# Designing a nanobody against a Chromobacterium DUF2513 protein

Charged, polar and nonpolar groups lie close together at this site on a DUF2513 domain-containing protein from Chromobacterium. A binder must fit across helices, strands and loops while making up for the water it strips from them.

Target sequence: MRRSKTVIKAMLQGIVKADGGNEKEVRTFIAEKTGAGTEEQDFHFALLEEAGFLSSRADGGPMRLAMGVTYTLTWKGHDLLDDLEASPLF

Starting nanobody: QVQLVESGGGLVQAGGSLRLSCAASERTYSIFAMGWFRQAPGKEREFVAAITRTGRITDYADSVKGRFTISRDNNKNTISLQMNSLKPEDTAVYYCAAYTWELRGGDFVPVIHWGQGTQVTVSS

Predicted structure:
């Protein structure tokens, strides 16, 4: 699977919009914005987190890990979003 | 379909140690967390420990904090549970769990996949 700047932009926008909201909310936004399915979103979340654009935390309690994690953008993540929003093609 | 293979169970005396392992067959990025649950005879399956994909976030049941350590191989979908200071109360079947997302009816829902379990018996 290859990187998609369209999915990445929607992902970063969705994380900022959620402002500490849950992962389900972010994934729904990405799907509505781009049509990206679960596997494509999984790939991009993992890629961006491994590359240091995203940070994550647990949403409390043992069962909260079963509901995913909460993402925030790192400094690099904000820089990337700024670059993508400046591009007319994305 | 996610397939999980546990290993490392067995019989150990109270105060002893045991290390469990679990390997997942799915792609590394498709499992967002993994963990361990246990079930003693006549009891409900209970949470033991969990670790996120990156290994940066761990969580433990209060009954095992300070005694059990969950870890993850960053290059593989493999987790381990180091169990120290074992007590007879830790006797159970230990199940590996893997957490994935699915899209169902327009909703993203988390799904837990279970291994077949490995027996841990702690004798007095």
């Amino acid at each position: 699977m290859r990187r998609s700047k369209t999915v990445i932009k929607a992902m970063l926008q969705g994380i900022v919009k959620a402002d500490g909201g849950n992962e389900k909310e972010v994934r729904t936004f990405i799907a509505e914005k781009t049509g990206a399915g679960t596997e494509e979103q999984d790939f991009h979340f993992a890629l961006l987190e491994e590359a240091g654009f995203l940070s994550s935390r647990a949403d409390g309690g043992p069962m909260r890990l079963a509901m995913g994690v909460t993402y925030t953008l790192t400094w690099k993540g904000h820089d990337l979003l700024d670059d993508l929003e400046a591009s007319p093609l994305f | 379909q996610v397939q999980l293979v546990e290993s490392g169970g067995g019989l150990v005396q109270a105060g002893g140690s045991l290390r469990l392992s679990c390997a997942a067959s799915e792609r590394t990025y498709s499992i967002f967390a993994m963990g361990w649950f246990r079930q003693a005879p006549g009891k409900e399956r209970e949470f033991v420990a969990a670790i996120t994909r990156t290994g940066r976030i761990t969580d433990y049941a209060d009954s095992v904090k300070g005694r059990f350590t969950i870890s993850r191989d960053n290059n593989k979908n493999t987790i381990s549970l180091q169990m120290n200071s074992l007590k007879p109360e830790d006797t159970a079947v230990y199940y590996c769990a893997a957490y994935t997302w699915e899209l169902r009816g327009g909703d993203f829902v988390p799904v837990i996949h279970w291994g077949q379990g490995t027996q841990v018996t702690v004798s007095s």

All structures and outcomes here are computed predictions, untested by experiment. Numbering is sequential along each chain, with no antibody scheme applied. Substitutions are always in the binder, and each variant is compared with the baseline, the best design so far.

## 1. F32D

Problem: Binder F32, in CDR1, rests against target G68. What does F32D mean for binding?

Solution: Predicted binding is greatly reduced, and no reliable pose emerges. Aspartate probably cannot cover the glycine backbone as a ring does, and its charge is costly to bury.

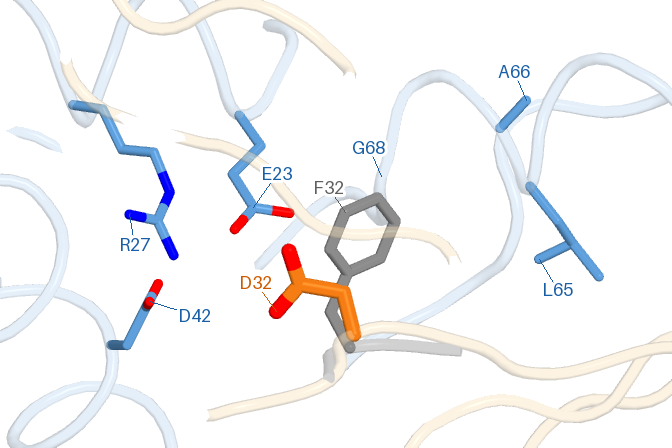
F32D overlaid on the baseline pose near target L65, A66 and G68, with the old side chain gray, the new one orange and target residues blue. In every panel, a dashed line is a polar contact in that particular model; some don't hold up in repeat predictions, and the text doesn't count them.

## 2. R53V

Problem: Binder R53, in CDR2, touches target A46 and forms a salt bridge with E49. How would R53V change engagement?

Solution: Modelled engagement weakens sharply, leaving the pose uncertain. Valine likely lacks both the reach and the charge to pair with the glutamate.

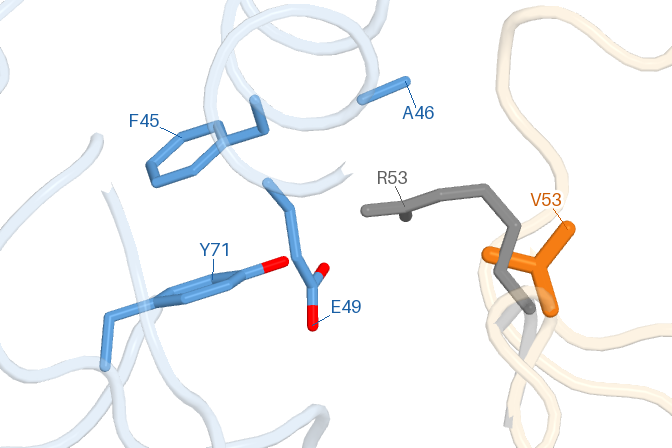
R53V overlaid on the baseline pose near target A46 and E49.

## 3. R27H

Problem: Binder R27, in CDR1, forms a salt bridge with target E39. With R27H, would the complex be more or less stable?

Solution: It is predicted to be far less stable, with no dependable pose. Histidine, shorter and mostly neutral, probably cannot sustain the ion pair.

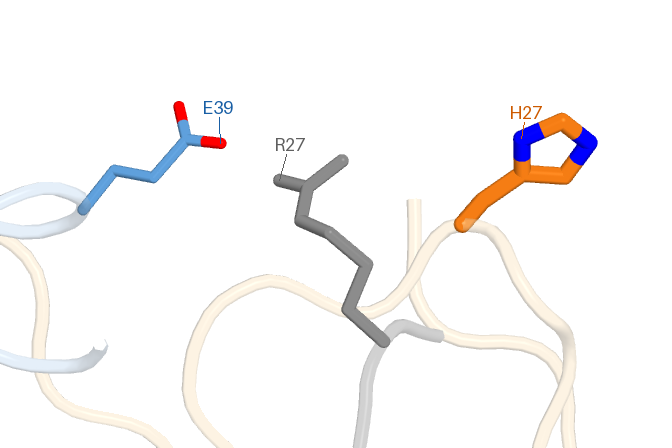
R27H overlaid on the baseline pose near target E39.

## 4. F108L

Problem: Binder F108, in CDR3, lies against target R27, T28, A31 and T38. Summarise the effect of F108L on binding.

Solution: Computed binding falls steeply, and the binder cannot be placed with confidence. Leucine is also hydrophobic, so this helical surface seems to need the ring's breadth or flatness.

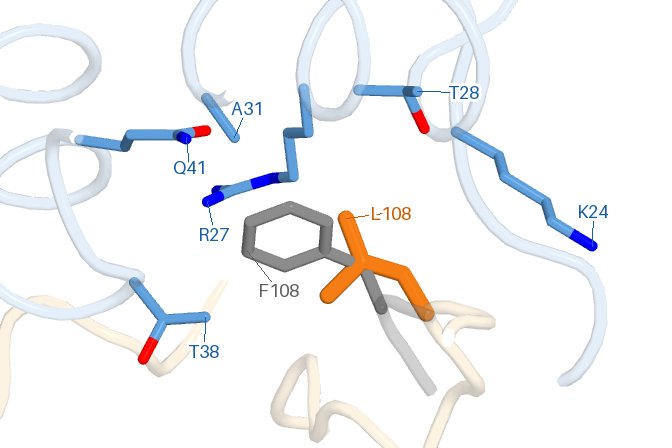
F108L near target R27, T28, A31 and T38.

## 5. W101R

Problem: Binder W101, in CDR3, hydrogen-bonds to target E23 and packs against E23, K24, R27 and M67. What would W101R do to engagement?

Solution: Predicted engagement is much weaker, without a trustworthy pose. Arginine could pair with E23, but it gives up the broad indole surface and may be repelled by target K24 and R27.

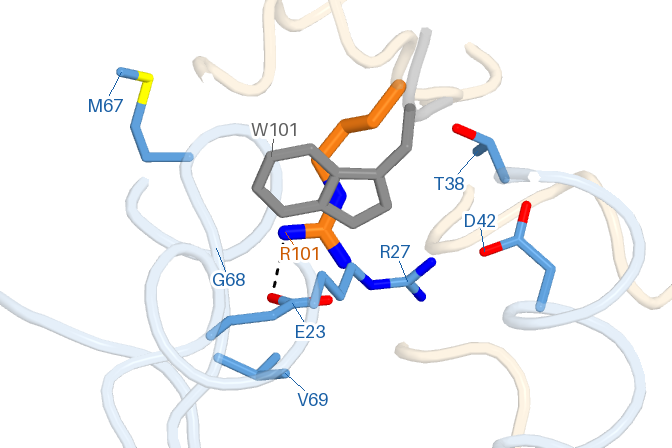
W101R near target E23, R27 and M67.

## 6. I57Y+W101Y

Problem: Binder I57, in CDR2, contacts target strand residues S56 and R57, while W101 sits by target E23 and M67. Would I57Y+W101Y make the complex more or less stable?

Solution: The model makes it far less stable and finds no convincing pose. Tyrosine might crowd the strand at 57 or underfill the space at 101, but the two effects cannot be separated.

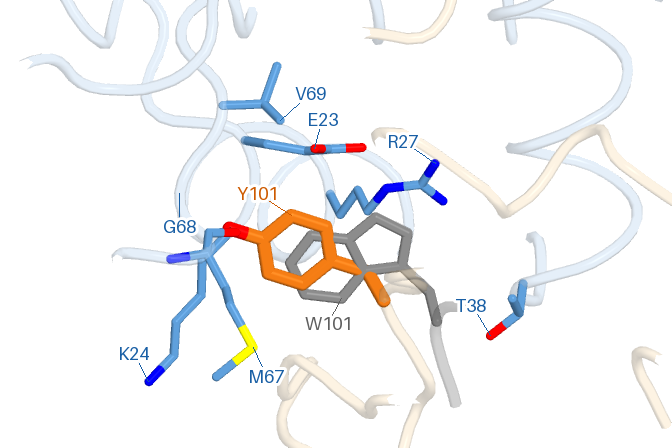
W101Y near target E23, K24, R27 and M67.

## 7. A50L+I112W

Problem: Binder A50, in CDR2, grazes target L65, and I112, in CDR3, makes no lasting target contact. How does binding respond to A50L+I112W?

Solution: Predicted binding is greatly reduced, and the pose is unresolved. Either larger side chain might disturb the binder's loops, though the contacts do not identify a cause.

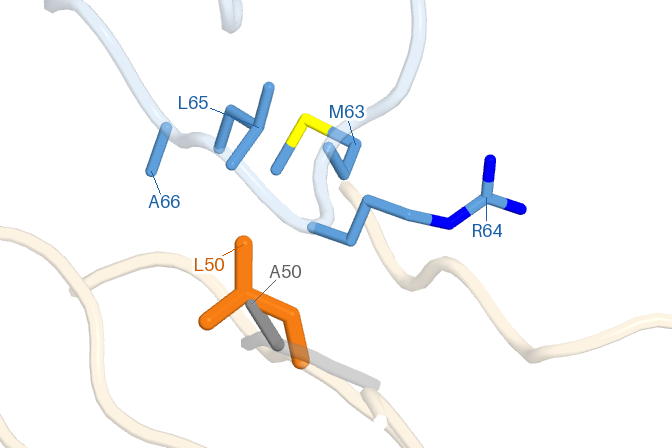
A50L near target L65 and A66.

## 8. R27S

Problem: Binder R27 pairs with target E39. How would R27S alter engagement?

Solution: Modelled engagement weakens greatly, with no reliable placement. Together with the histidine result, this suggests that polarity is insufficient and that E39 needs a long, positive partner.

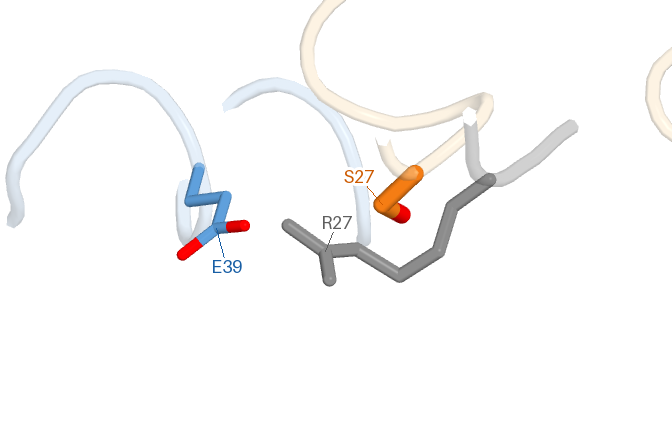
R27S overlaid on the baseline pose near target E39.

## 9. E102L

Problem: Binder E102, in CDR3, only brushes target T38. With E102L, is the complex more or less stable?

Solution: It is predicted to be less stable. Leucine likewise only brushes T38. Elsewhere, binder D59 gains contact with target M63, while binder framework residue F47 loses target P62. The binder may shift a little, but the local contacts do not explain why.

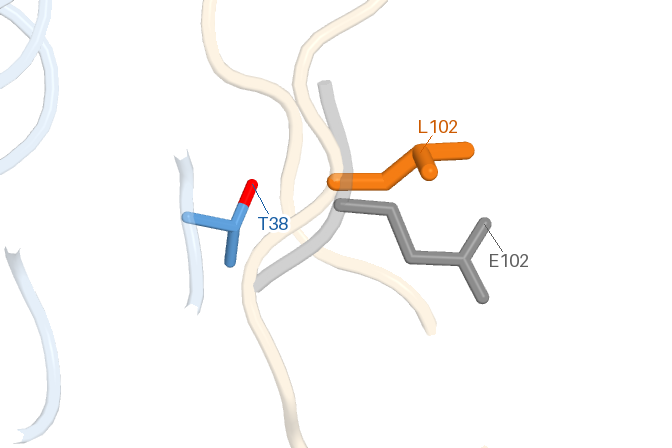
E102L near target T38.

## 10. Y29M

Problem: Binder Y29, in CDR1, packs against target helix residues D42 and F43. Summarise the binding consequence of Y29M.

Solution: Computed binding is much poorer, and no clear pose remains. Flexible methionine probably cannot replace a rigid ring against F43, and it has no hydroxyl for the acidic surroundings.

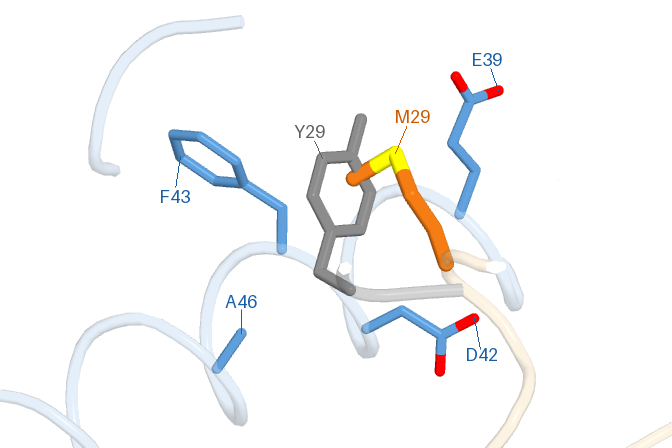
Y29M near target E39, D42 and F43.

## 11. Y99R

Problem: Binder Y99, in CDR3, covers target L65 and A66. How would Y99R change engagement?

Solution: Predicted engagement drops sharply, and the pose becomes uncertain. These nonpolar residues offer no countercharge, so burying arginine against them is likely costly.

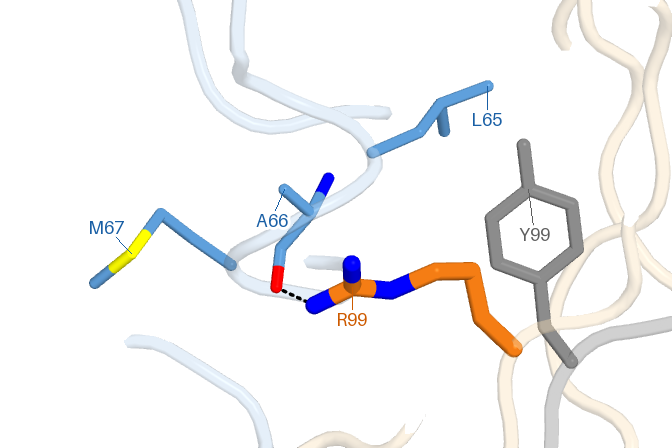
Y99R near target L65, A66 and M67.

## 12. D59M

Problem: Binder D59, in CDR2, touches target P62. Would D59M make the complex more or less stable?

Solution: It is predicted to be more stable, and the variant becomes the baseline. M59 contacts target G61, P62 and L65. Binder A33 also gains contact with L65, and binder Y29 hydrogen-bonds to target E39. A flexible, uncharged chain probably suits this nonpolar patch better than a carboxylate.

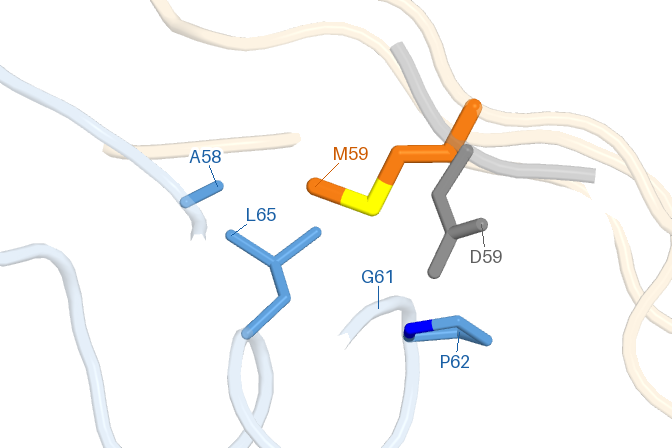
D59M near target G61, P62 and L65.

## 13. V109E

Problem: Binder V109, in CDR3, has no persistent target contact. What does V109E mean for binding?

Solution: Predicted binding is reduced. Glutamate finds no steady partner either, so contacts leave the result unexplained. An effect on the shape of CDR3 is possible.

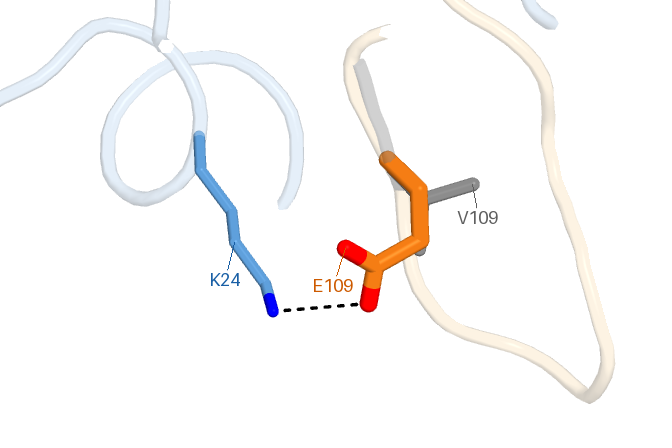
V109E near target K24.

## 14. W101R

Problem: In the baseline carrying M59, binder W101 keeps its earlier contacts and also touches target G68. How would W101R affect engagement here?

Solution: Modelled engagement is again far weaker, with no dependable pose. The gain at 59 apparently cannot offset losing the indole's packing and hydrogen bond.

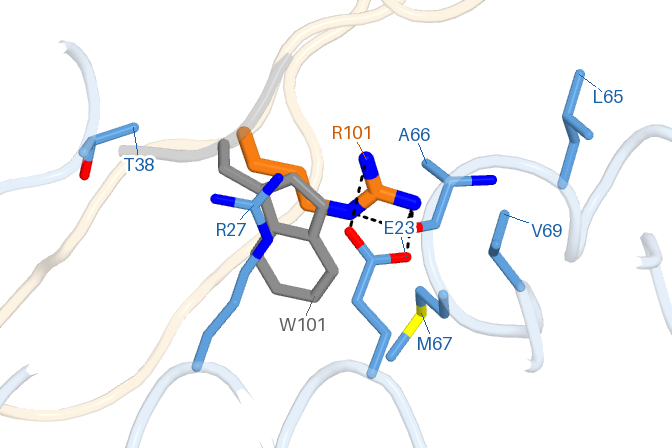
W101R near target E23, R27 and M67.

## 15. R53W

Problem: Binder R53 lies against target A46 and pairs with E49. With R53W, would the complex be more or less stable?

Solution: It is computed to be far less stable, and the binder has no convincing placement. Small valine and large tryptophan fare alike, which points to the lost charge pair as the likely cause.

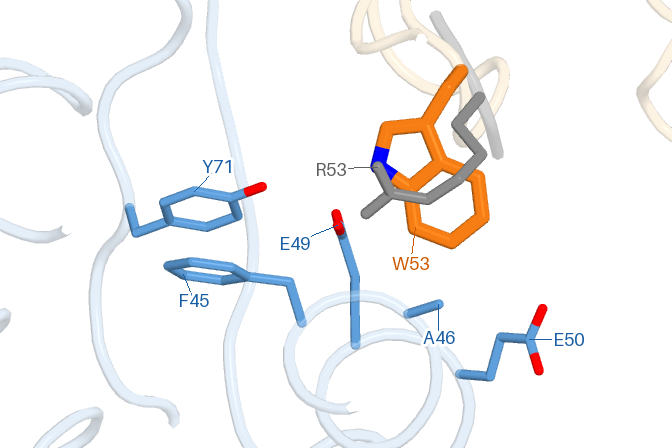
R53W near target A46, E49 and Y71.

## 16. Y99K+L103R

Problem: Binder Y99 contacts target L65 and A66, while L103, also in CDR3, skims target T38. Summarise the effect of Y99K+L103R on binding.

Solution: Predicted binding is greatly reduced, leaving the pose unresolved. As with Y99R, a charge against nonpolar residues is a plausible cause, but L103R may contribute.

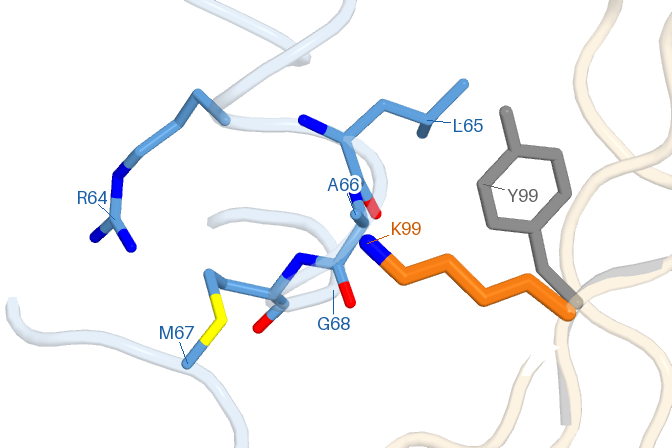
Y99K overlaid on the baseline pose near target L65, A66 and M67.

## 17. F32Y

Problem: Binder F32 rests against target G68. How would F32Y change engagement?

Solution: Predicted engagement strengthens, and F32Y joins D59M in the baseline. Y32 hydrogen-bonds to the backbone of target L65 and G68 and packs against L65, G68 and V69. Unlike aspartate, tyrosine keeps the ring, which probably positions its hydroxyl to meet the exposed backbone.

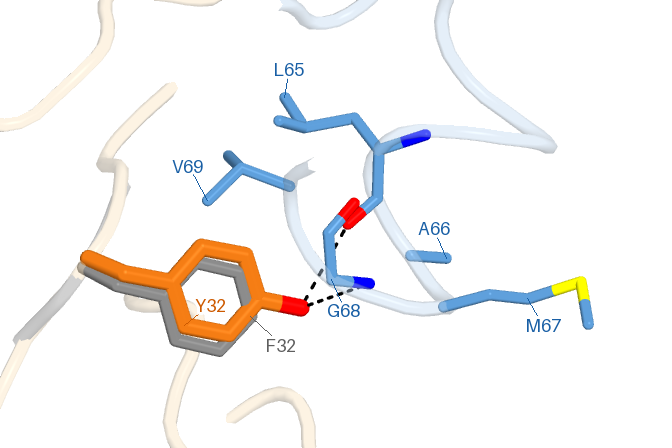
F32Y near target L65, G68 and V69.

## 18. T54S+I57S

Problem: In CDR2, binder T54 touches target E49, and binder I57 now contacts target R57 and A58. Would T54S+I57S make the complex more or less stable?

Solution: It is predicted to be more stable, and both substitutions enter the baseline. S54 still touches E49, while S57 keeps contact with target R57 and hydrogen-bonds to the backbone of A58.

Binder T52 gains contact with target A58. Binder M59 gains target D59 but loses L65, and binder Y29 loses its hydrogen bond to E39. Smaller polar residues may let CDR2 settle closer, although neither serine can be credited alone.

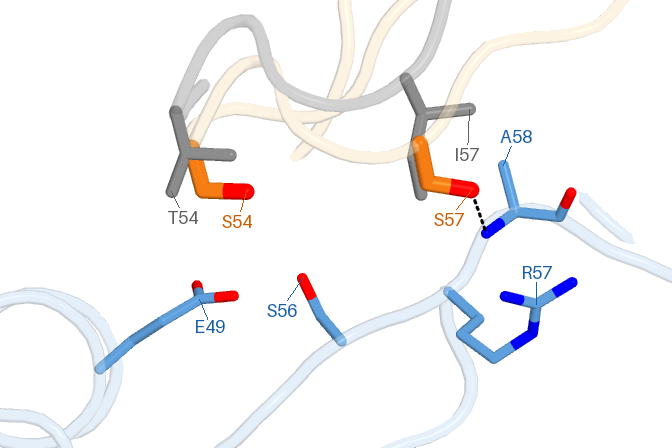
T54S+I57S near target E49, R57 and A58.

## 19. A50L+M59L

Problem: Binder A50 grazes target L65, and binder M59 spans target A58, D59, G61 and P62. How does binding respond to A50L+M59L?

Solution: Predicted binding is reduced, so the baseline stands. L50 packs against target L65, and L59 contacts A58 and L65 but not the rest of methionine's patch. Binder A33 loses L65. The leucines may crowd that residue at the expense of the neighbouring loop, but their separate effects are unknown.

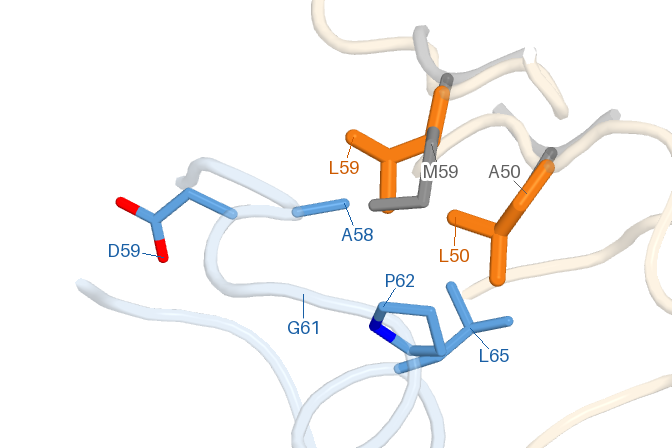
A50L+M59L near target A58, P62 and L65.

## The resulting design

The best design carries F32Y+T54S+I57S+D59M. Its predicted binding is far better than the starting nanobody's, and its interface is modelled with confidence.

Final sequence: QVQLVESGGGLVQAGGSLRLSCAASERTYSIYAMGWFRQAPGKEREFVAAITRSGRSTMYADSVKGRFTISRDNNKNTISLQMNSLKPEDTAVYYCAAYTWELRGGDFVPVIHWGQGTQVTVSS

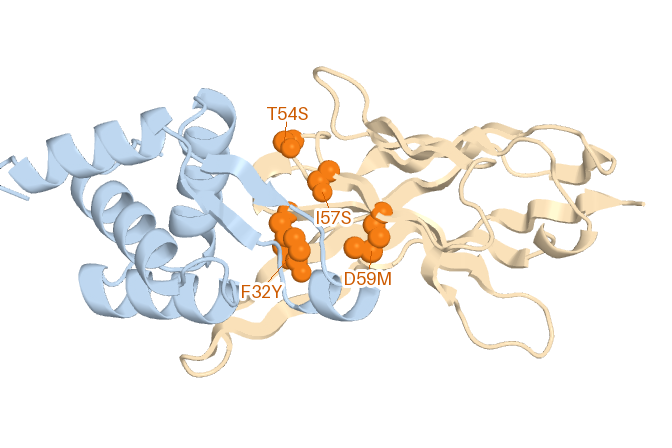
The final complex, with the target pale blue, the binder pale orange and the changed side chains as orange spheres.

## What this target wants

The predictions favor long, positive side chains facing the target's glutamates: binder R27 at E39 and binder R53 at E49. In the final model, binder R56 also pairs with E49.

They also favor aromatic rings at the main packing positions. Binder Y29 lies against target D42 and F43, Y99 covers L65 and A66, and F108 meets the helix around T28 and A31. Binder W101 combines broad packing with a hydrogen bond to target E23. At binder position 32, tyrosine is preferred, apparently because it also bonds to the backbone around target G68.

In CDR2, the models prefer flexible methionine at 59, against the target loop leading to P62, and serines at 54 and 57, assessed only as a pair.

The predictions argue against removing either of the tested salt bridges, replacing the aromatics with aliphatic chains, or putting charge at binder positions 32, 99 or 101. Both variants with leucine at 50 fare worse, though neither isolates it. Even positions 102 and 109, with little or no target contact, cannot be assumed free to change.